Engineer: A histidine on a helix of the target, Phi ETA-like protein, meets both chains of this antibody Fv. Numbering runs sequentially along each chain.

Target: MAILEKYYLYRPDGTEEIKVEKRKPNVNTVKTLTGAHFSEETKEMTDSNLKHFKATYGLLYEEELGLQSTIFDI

Starting design: VH: DVQLKQSGSSLVQPSQSLSVTCTVSGFSPTRLVIHWVRQSPGKGLEWLGVIFLGGTTDYNAAFISRLSITKDNSKSQVFFKMNSLQARDTAIYYCARIRFDRSFFGYFAYWGQGTSVTVSS VL: DIQVTQTPSSLSASLGGKVTITCKTSQDINNNLAWYQHKPGKGPRLLIHYTNKLQPGIPSRFSGSGSGRDYSFSISNLEPEDIATYYCLQNWDGYTFGGGTKLEIK

Here is the predicted structure of the unmutated complex.
Amino acid sequence: MAILEKYYLYRPDGTEEIKVEKRKPNVNTVKTLTGAHFSEETKEMTDSNLKHFKATYGLLYEEELGLQSTIFDI
Amino acid sequence: DVQLKQSGSSLVQPSQSLSVTCTVSGFSPTRLVIHWVRQSPGKGLEWLGVIFLGGTTDYNAAFISRLSITKDNSKSQVFFKMNSLQARDTAIYYCARIRFDRSFFGYFAYWGQGTSVTVSS
Amino acid sequence: DIQVTQTPSSLSASLGGKVTITCKTSQDINNNLAWYQHKPGKGPRLLIHYTNKLQPGIPSRFSGSGSGRDYSFSISNLEPEDIATYYCLQNWDGYTFGGGTKLEIK
């Protein structure tokens, strides 16, 4: 199965927290890279729900690193 | 322990605006992510919208033209405003907080006590 | 938009009995369905998420099943405290509640 898109979501300190792989339109596989707050199981999310998950935890795209934002309990 | 406390019940005249304040305790002010849901006799529970950590919002399309959610992190408060109320907007309005478990499953884990809103005819 | 049809809208059943509530969705939601209990004067209470995962502290007489577009929720050994309105929620793409089922116990 081809991967349409692959990227990471980061904690504000630069830690790679979540790997994201888009396998088909509107379906993303997410997996923790640290195991600290989530188990290493994968989950599928729609684009909308992945955006909500990212925003709920204050996770960052790589290009957003260095902007002032804080996550206290991720 | 997490608590969401809402402003009290309202009687609103048709075409007027509703304002509800949700005050959050037991969490850091910088984790202020709050959803709004209402329960009405005609439609049961309806998701209305959310405000996220950075202050961005997402609204149910049916309400987007008359709904505004804002917040004040320093006071741990989220402000819900809905304009142009009509009789069908009579409902109990809830603020709520989503939690994701360790397997990435999200659910509304914490709810305010509800704010009863009656739109007089 | 994902539409959710919950049936029935009301139920009446005897203590110790069993009831089943269903939710059908307009598209496949990949098991992203939760069940809530709602009593007057309180916020809704999560019972089950991801189709069949009981929340801690919820009795095993509550159960959920289903896949794709068809989901079921059951309460066995009905007790007086089960009088409530029950809602499903799809949370695959956005958030859509079912219309609710008001449960009464004779």
């Amino acid at each position: 199965m081809a991967i349409l898109e692959k990227y990471y979501l980061y904690r504000p300190d630069g830690t790679e927290e979540i790997k994201v792989e888009k396998r088909k339109p509107n379906v993303n596989t997410v997996k923790t890279l640290t195991g600290a707050h989530f188990s290493e199981e994968t989950k599928e999310m729609t684009d909308s729900n992945l955006k909500h998950f990212k925003a709920t935890y204050g996770l960052l795209y790589e290009e957003e690193l260095g902007l002032q934002s804080t996550i206290f309990d991720i | 322990d997490v608590q969401l406390k809402q402003s009290g019940s309202s009687l609103v005249q048709p075409s007027q605006s509703l304002s509800v304040t949700c005050t959050v305790s037991g969490f850091s002010p910088t984790r202020l992510v709050i959803h709004w849901v209402r329960q009405s006799p005609g439609k049961g529970l309806e998701w209305l919208g959310v405000i996220f950590l950075g202050g961005t919002t997402d609204y149910n399309a049916a309400f987007i033209s008359r709904l505004s959610i804002t917040k004040d992190n320093s006071k741990s408060q989220v402000f819900f405003k809905m304009n142009s109320l009509q009789a069908r907007d009579t409902a109990i309005y809830y603020c709520a907080r989503i939690r994701f478990d360790r397997s990435f499953f999200g659910y509304f884990a914490y709810w305010g006590q509800g704010t009863s809103v009656t739109v007089s005819s | 938009d994902i539409q959710v049809t919950q049936t029935p809208s009301s139920l009446s059943a005897s203590l110790g009995g069993k009831v089943t509530i269903t939710c059908k969705t307009s598209q496949d939601i990949n098991n992203n369905l939760a069940w809530y209990q709602h009593k007057p004067g309180k916020g809704p209470r999560l019972l089950i998420h991801y189709t069949n995962k009981l929340q801690p502290g919820i009795p095993s007489r509550f159960s959920g099943s289903g896949s794709g577009r068809d989901y079921s929720f059951s309460i066995s050994n009905l007790e007086p405290e089960d009088i409530a309105t029950y809602y499903c929620l799809q949370n695959w793409d956005g958030y859509t509640f079912g219309g609710g089922t008001k449960l009464e116990i004779k």

How is the site held?

Analyst: That histidine, His52, hydrogen-bonds to heavy-chain Asp58 and light-chain Tyr95. Heavy-chain Phe104 lies among target Val30, Thr32, Met45 and Phe53, while light-chain Trp92 covers target Glu44 through Thr46. Every structure and binding verdict here comes from computation, not experiment.

Engineer: Do isoleucine in place of heavy-chain Thr30 and arginine in place of heavy-chain Asp58 make a better or worse binder?

Analyst: A far worse one, by prediction, with no reliable pose. Thr30 originally touches target Phe72, and Asp58 bonds to target His52. Reversing the charge near target Lys51 may be costly, but neither change is isolated.

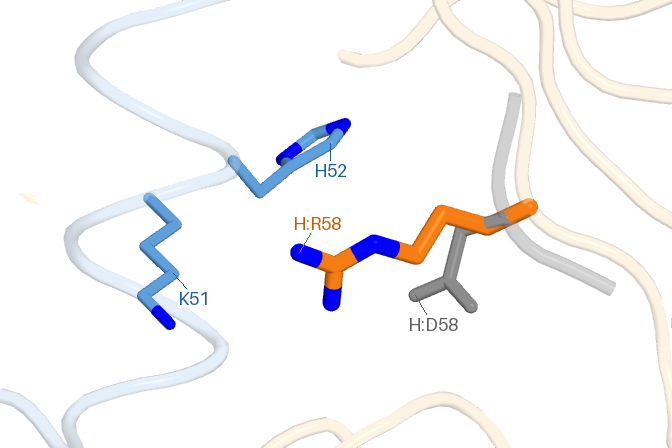
Arginine in place of heavy-chain Asp58 near target Lys51 and His52, with the old side chain gray, the new orange and target residues blue. Each close-up shows one of several predicted models, with close polar atoms joined by dashes; only those that persist from model to model count as bonds in the text.

Engineer: With isoleucine in place of heavy-chain Leu53 and asparagine in place of light-chain Gly94, is the candidate a weaker or stronger partner?

Analyst: Apparently neither, as modelled, so the starting design remains the current lead. Isoleucine keeps target Tyr57 but loses Thr56. Asparagine trades a backbone hydrogen bond with target Asn49 for a bond to Ser48.

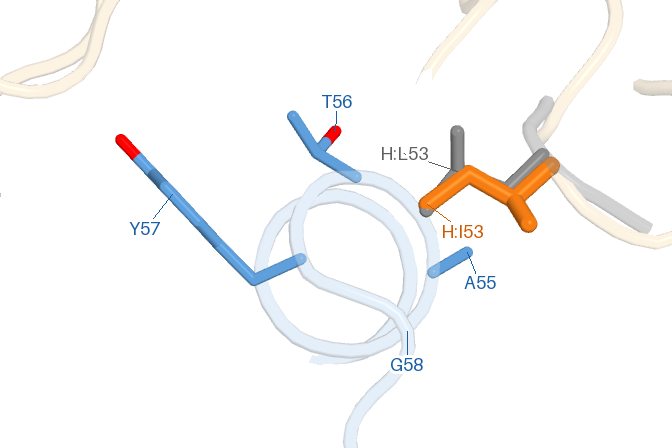
Isoleucine in place of heavy-chain Leu53, beside target Thr56 and Tyr57.

Engineer: Would proline in place of heavy-chain Phe105 and tyrosine in place of heavy-chain Gly106 strengthen the grip?

Analyst: Yes, predicted binding strengthens, and this becomes the current lead. Position 105 leaves target Lys43 for Phe53 and Tyr57, while the tyrosine makes no lasting contact. Both changes restrict the backbone, which may steady the loop.

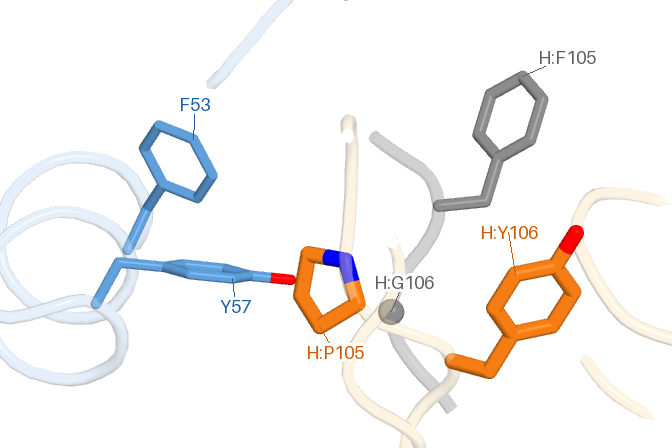
Proline and tyrosine in place of heavy-chain Phe105 and Gly106, near target Phe53 and Tyr57, with the old binder overlaid on the new pose.

Engineer: Is leucine in place of heavy-chain Phe104 better or worse?

Analyst: Worse, by prediction. The ring reaches target Val30, Thr32, Glu41, Lys43, Met45 and Phe53; leucine keeps only Lys43, and the binder shifts. In this loop, the smaller side chain seems unable to stay seated.

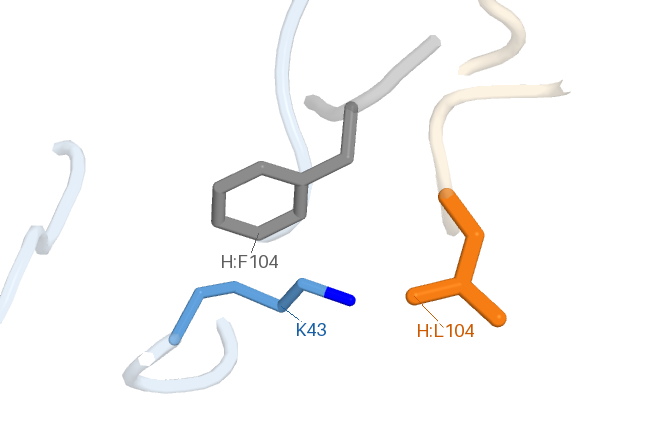
Leucine in place of heavy-chain Phe104 near target Lys43, with the old binder overlaid on the new pose.

Engineer: Do threonine in place of heavy-chain Leu53 and asparagine in place of heavy-chain Asp101 give a weaker or stronger partner?

Analyst: Much weaker, the prediction suggests, and no dependable pose emerges. In the current lead, Leu53 rests against target Phe72, while Asp101 only grazes target Tyr57. Lost hydrophobic contact is plausible, though either change could be responsible.

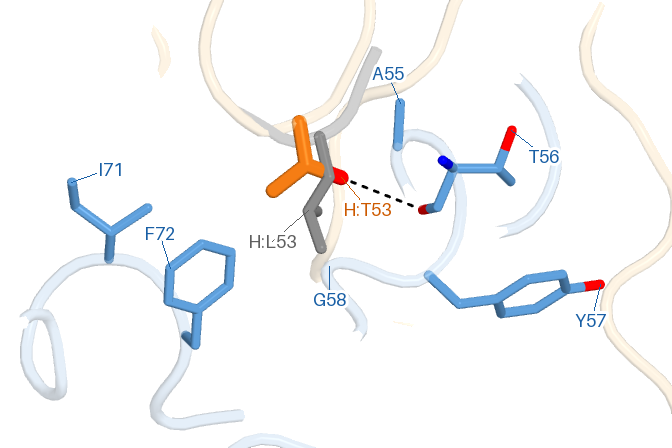
Threonine in place of heavy-chain Leu53, near target Tyr57 and Phe72.

Engineer: Would histidine in place of light-chain Asn32 and asparagine in place of light-chain Asp93 tighten the hold?

Analyst: No, the modelled hold weakens greatly, leaving the pose uncertain. Asn32 normally hydrogen-bonds to target Lys43, and Asp93 lies against target Thr46. Histidine may fit poorly beside the lysine, or the lost charge may matter.

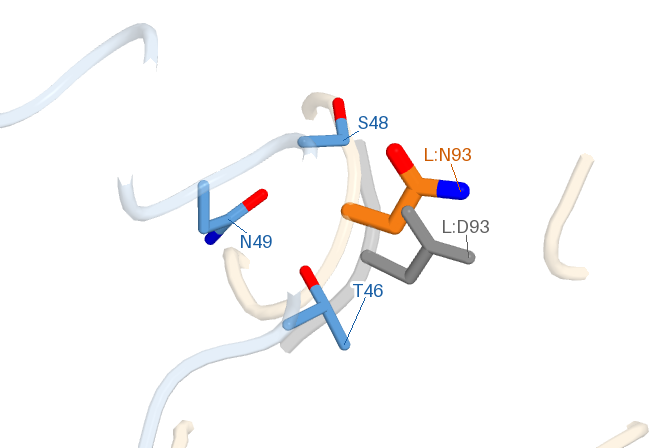
Asparagine in place of light-chain Asp93 near target Thr46, Ser48 and Asn49, overlaid on the earlier pose.

Engineer: Does serine in place of heavy-chain Leu53 make the binder better or worse?

Analyst: Worse, as computed. The contact with target Phe72 disappears, and serine merely brushes target Ala55 and Thr56. Since isoleucine is tolerated and the threonine candidate suffers, this position probably needs a sizeable hydrophobic side chain.

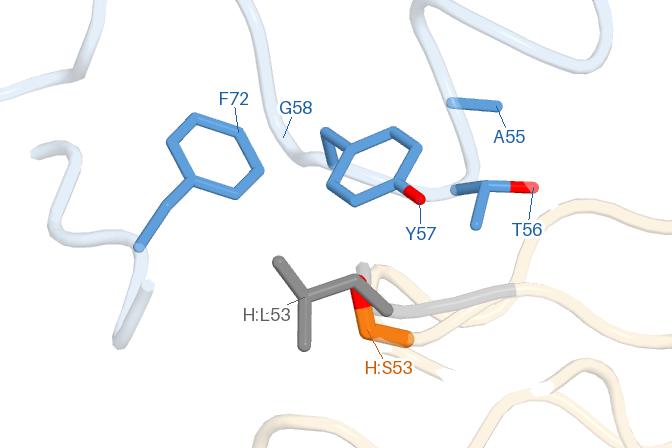
Serine in place of heavy-chain Leu53, near target Ala55, Thr56 and Phe72.

Engineer: Is the candidate with leucine in place of light-chain Gly94 weaker or stronger?

Analyst: Stronger, by prediction, and it becomes the current lead. Leucine keeps the backbone bond to target Asn49 and adds packing against Ser48 and His52, apparently covering helix surface that glycine leaves bare. Heavy-chain Tyr106 also now engages target His52 and Phe53.

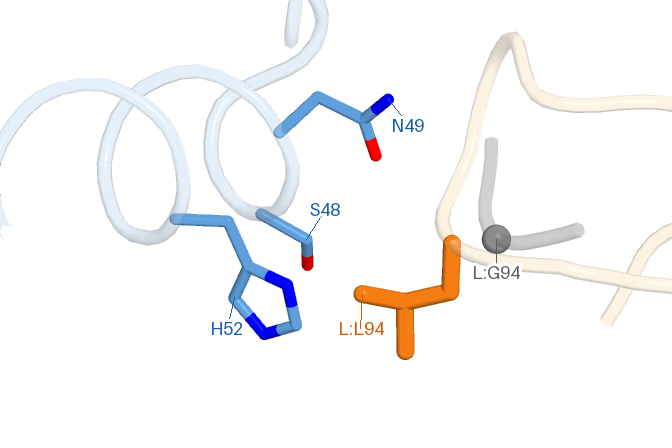
Leucine in place of light-chain Gly94, beside target Ser48, Asn49 and His52.

Engineer: Would valine in place of heavy-chain Asp101 and histidine in place of light-chain Tyr95 strengthen binding?

Analyst: No, predicted binding weakens. Asp101 skims target Phe38 and Tyr57, Tyr95 skims target His52, and neither replacement holds a contact. Heavy-chain Ile98 also loses target Thr56, but such small losses do not clearly explain the result.

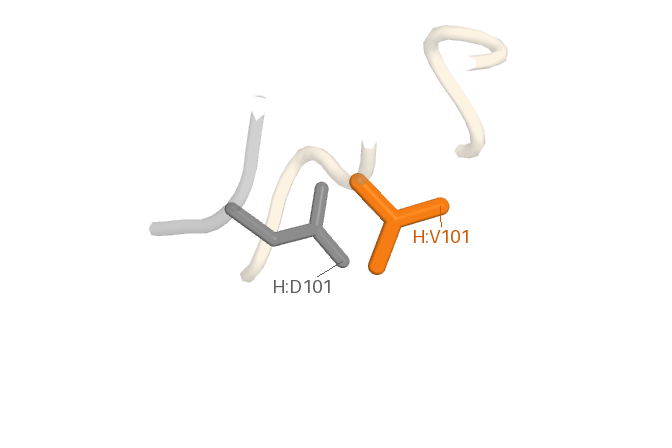
Valine in place of heavy-chain Asp101, with no target residue close enough to draw.

Engineer: Are proline in place of heavy-chain Tyr106 and aspartate in place of light-chain Asn32 better or worse?

Analyst: Neither; the prediction stays comparable, so the current lead stands. Proline gives up the tyrosine's contacts with target His52 and Phe53. Aspartate loses the bond to target Lys43 and only grazes Glu44. Those interactions appear dispensable here.

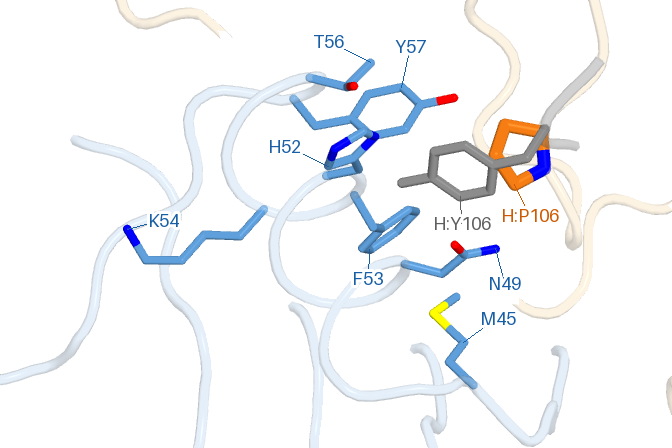
Proline in place of heavy-chain Tyr106, near target His52 and Phe53.

Engineer: With histidine in place of heavy-chain Asp101 and tryptophan in place of heavy-chain Phe104, is the partner weaker or stronger?

Analyst: Apparently neither, as modelled, and nothing is carried forward. Histidine makes no steady contact. Tryptophan retains target Val30, Thr32, Lys43, Met45 and Phe53, exchanging Ile18 and Glu41 for Ser39. The patch seems to accept a larger ring without rewarding it.

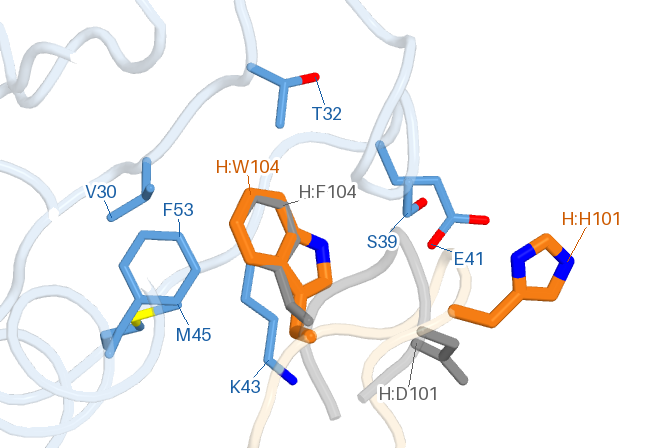
Tryptophan and histidine in place of heavy-chain Phe104 and Asp101, with target Val30, Thr32, Met45 and Phe53.

Engineer: Would tryptophan in place of heavy-chain Tyr106 improve the grip?

Analyst: No, predicted binding stays roughly where it is, as does the current lead. Tryptophan gains target Lys43, Met45 and Asn49 but loses His52 and the hydrogen bond to Phe53's backbone. The exchange looks even.

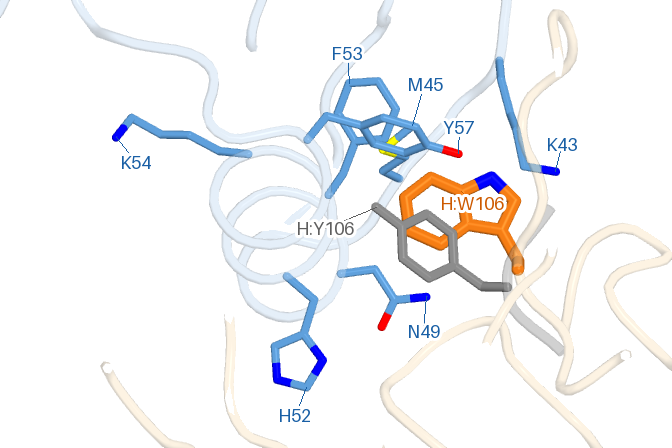
Tryptophan in place of heavy-chain Tyr106, among target Lys43, Met45, Asn49 and Phe53.

Engineer: Do alanine in place of heavy-chain Arg102 and isoleucine in place of light-chain Asp93 make a better or worse binder?

Analyst: Far worse, by prediction. Alanine keeps a backbone bond to target Ser39 but cannot reach His37 and Phe38 as arginine does. Isoleucine only brushes target Thr46, which aspartate sits against. The binder shifts, and heavy-chain Phe104 loses target Val30, Thr32 and Glu41, so the damage seems to spread beyond the changes.

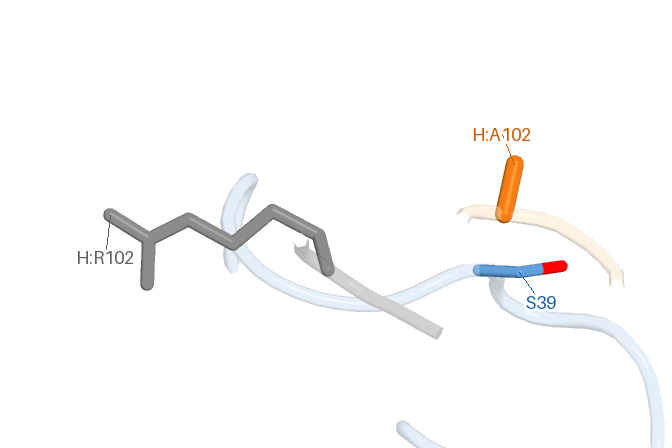
Alanine in place of heavy-chain Arg102 near target Ser39, with the old binder overlaid on the new pose.

Engineer: Do phenylalanine in place of heavy-chain Pro105 and asparagine in place of heavy-chain Tyr106 give a weaker or stronger partner?

Analyst: Stronger, it appears from the prediction, making this the current lead. Proline's faint contact with target Tyr57 goes, and phenylalanine holds none. Asparagine gives up target His52 and Phe53, just skimming Lys43 and Asn49. Heavy-chain Phe104 adds target Thr42, but the contacts hardly explain the gain.

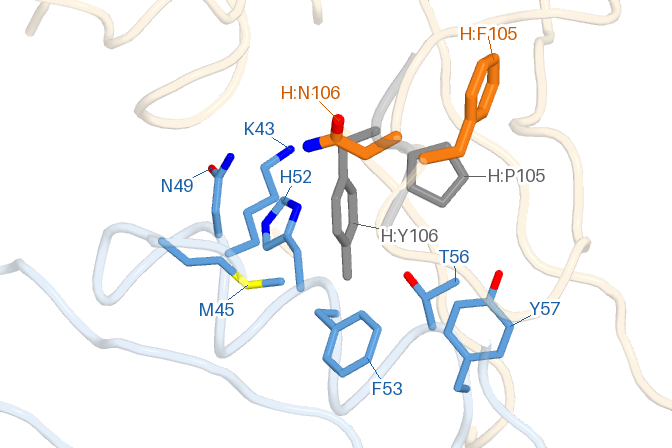
Phenylalanine and asparagine in place of heavy-chain Pro105 and Tyr106, near target Lys43, Asn49, Phe53 and Tyr57.

Engineer: Would valine in place of heavy-chain Ile34 and tyrosine in place of heavy-chain Asn106 strengthen the hold?

Analyst: No, the computed hold is about the same, so neither is kept. Position 34 stays off the target. Tyrosine reaches target His52 and bonds to Thr56, but light-chain Leu94 loses His52 and light-chain Trp92 loses its bond to target Asn49, perhaps cancelling the benefit.

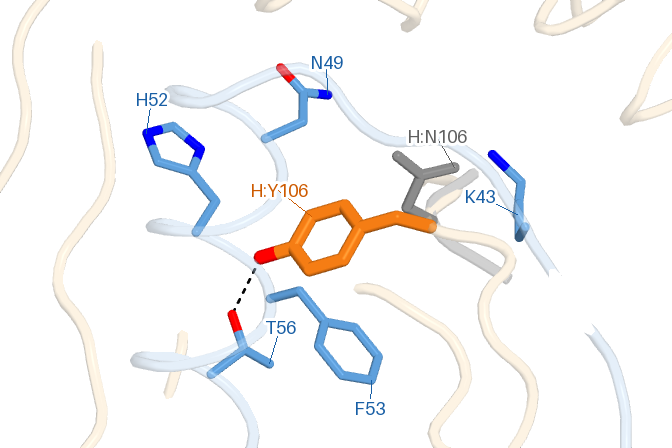
Tyrosine in place of heavy-chain Asn106, beside target His52 and Thr56.

Engineer: Are tyrosine in place of heavy-chain Asp58 and leucine in place of light-chain Asp93 better or worse?

Analyst: Far worse, by prediction, with no trustworthy pose. The aspartates normally meet target His52 and Thr46, respectively. Every candidate replacing either fares badly, suggesting that small acidic side chains suit these spots, although neither is changed alone.

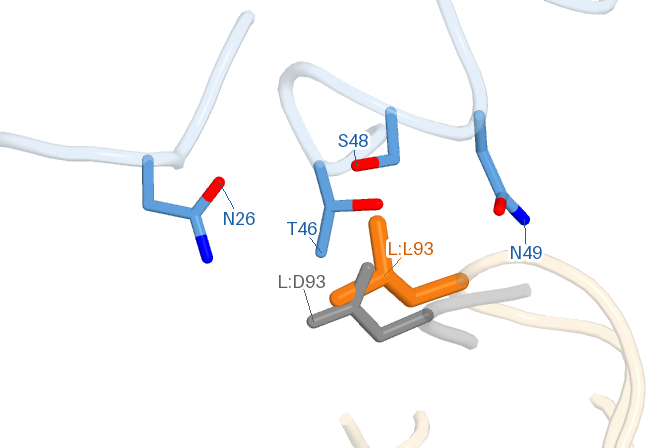
Leucine in place of light-chain Asp93 near target Asn26, Thr46 and Ser48, overlaid on the earlier pose.

Engineer: With valine in place of heavy-chain Ile34 and leucine in place of heavy-chain Phe104, is the candidate weaker or stronger?

Analyst: Apparently neither, as computed, so the current lead stays. Valine again makes no contact. This time leucine keeps all the ring's target neighbours except Ile18 and adds a backbone bond to Glu41. Whether leucine suffices seems to depend on the surrounding binder residues.

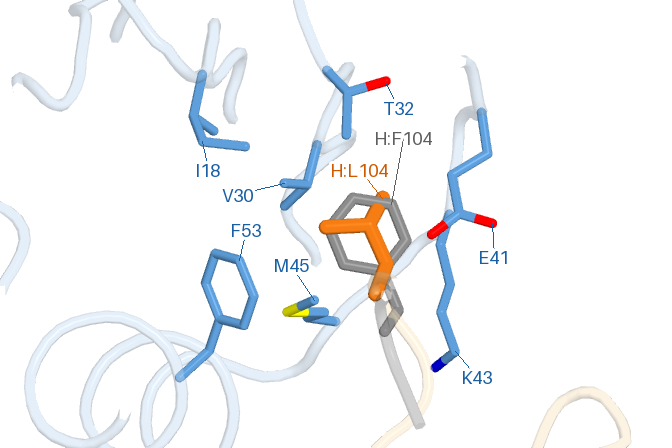
Leucine in place of heavy-chain Phe104, among target Val30, Thr32, Met45 and Phe53.

Engineer: Would serine in place of heavy-chain Arg102 and isoleucine in place of heavy-chain Ser103 strengthen the grip?

Analyst: No, predicted binding is roughly unchanged, and neither is kept. Position 102 leaves target His37, Phe38 and Ser39 for a backbone bond to Tyr57. Position 103, previously only skimming the surface, now packs against target Val30, Thr32 and Phe53, while heavy-chain Phe104 loses Ile18 and Val30. Hydrophobic coverage seems to be redistributed.

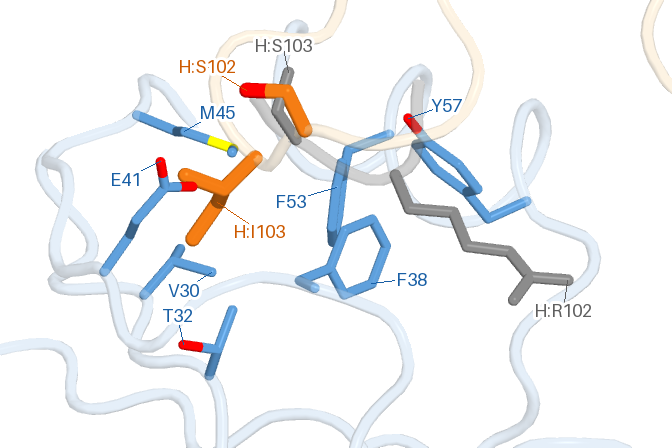
Serine and isoleucine in place of heavy-chain Arg102 and Ser103, near target Val30, Thr32, Phe53 and Tyr57.

Engineer: Which design is best overall?

Analyst: The one with leucine in place of light-chain Gly94 and asparagine in place of heavy-chain Gly106, with heavy-chain Phe105 restored. It is predicted to bind far better than the start, with a confidently modelled interface.

Final design: VH: DVQLKQSGSSLVQPSQSLSVTCTVSGFSPTRLVIHWVRQSPGKGLEWLGVIFLGGTTDYNAAFISRLSITKDNSKSQVFFKMNSLQARDTAIYYCARIRFDRSFFNYFAYWGQGTSVTVSS VL: DIQVTQTPSSLSASLGGKVTITCKTSQDINNNLAWYQHKPGKGPRLLIHYTNKLQPGIPSRFSGSGSGRDYSFSISNLEPEDIATYYCLQNWDLYTFGGGTKLEIK

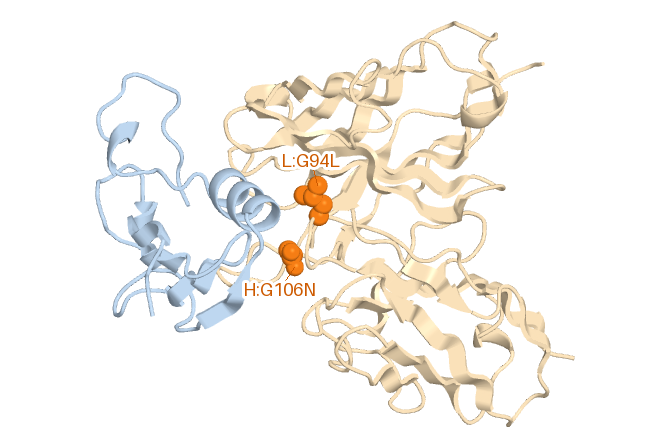
The final complex, with the target pale blue, the binder pale orange and side chains differing from the start as orange spheres.

Engineer: What does this target want from a binder?

Analyst: The predictions favor a large hydrophobic side chain at heavy-chain 104, against target Val30, Thr32, Met45 and Phe53; aromatic rings serve, while leucine depends on context. They favor hydrophobic bulk at heavy-chain 53, beside target Tyr57 and Phe72, and leucine at light-chain 94, against target Ser48 and His52. Heavy-chain Phe52 and Phe100 and light-chain Trp92 supply further aromatic packing, though no candidate varies them. Heavy-chain 106 accepts varied side chains, and extra contacts there need not help.

They disfavor small polar residues at heavy-chain 53 and, on evidence from paired changes only, replacing heavy-chain Asp58 or light-chain Asp93. Shortening heavy-chain Arg102 looks risky unless a neighbour supplies new packing.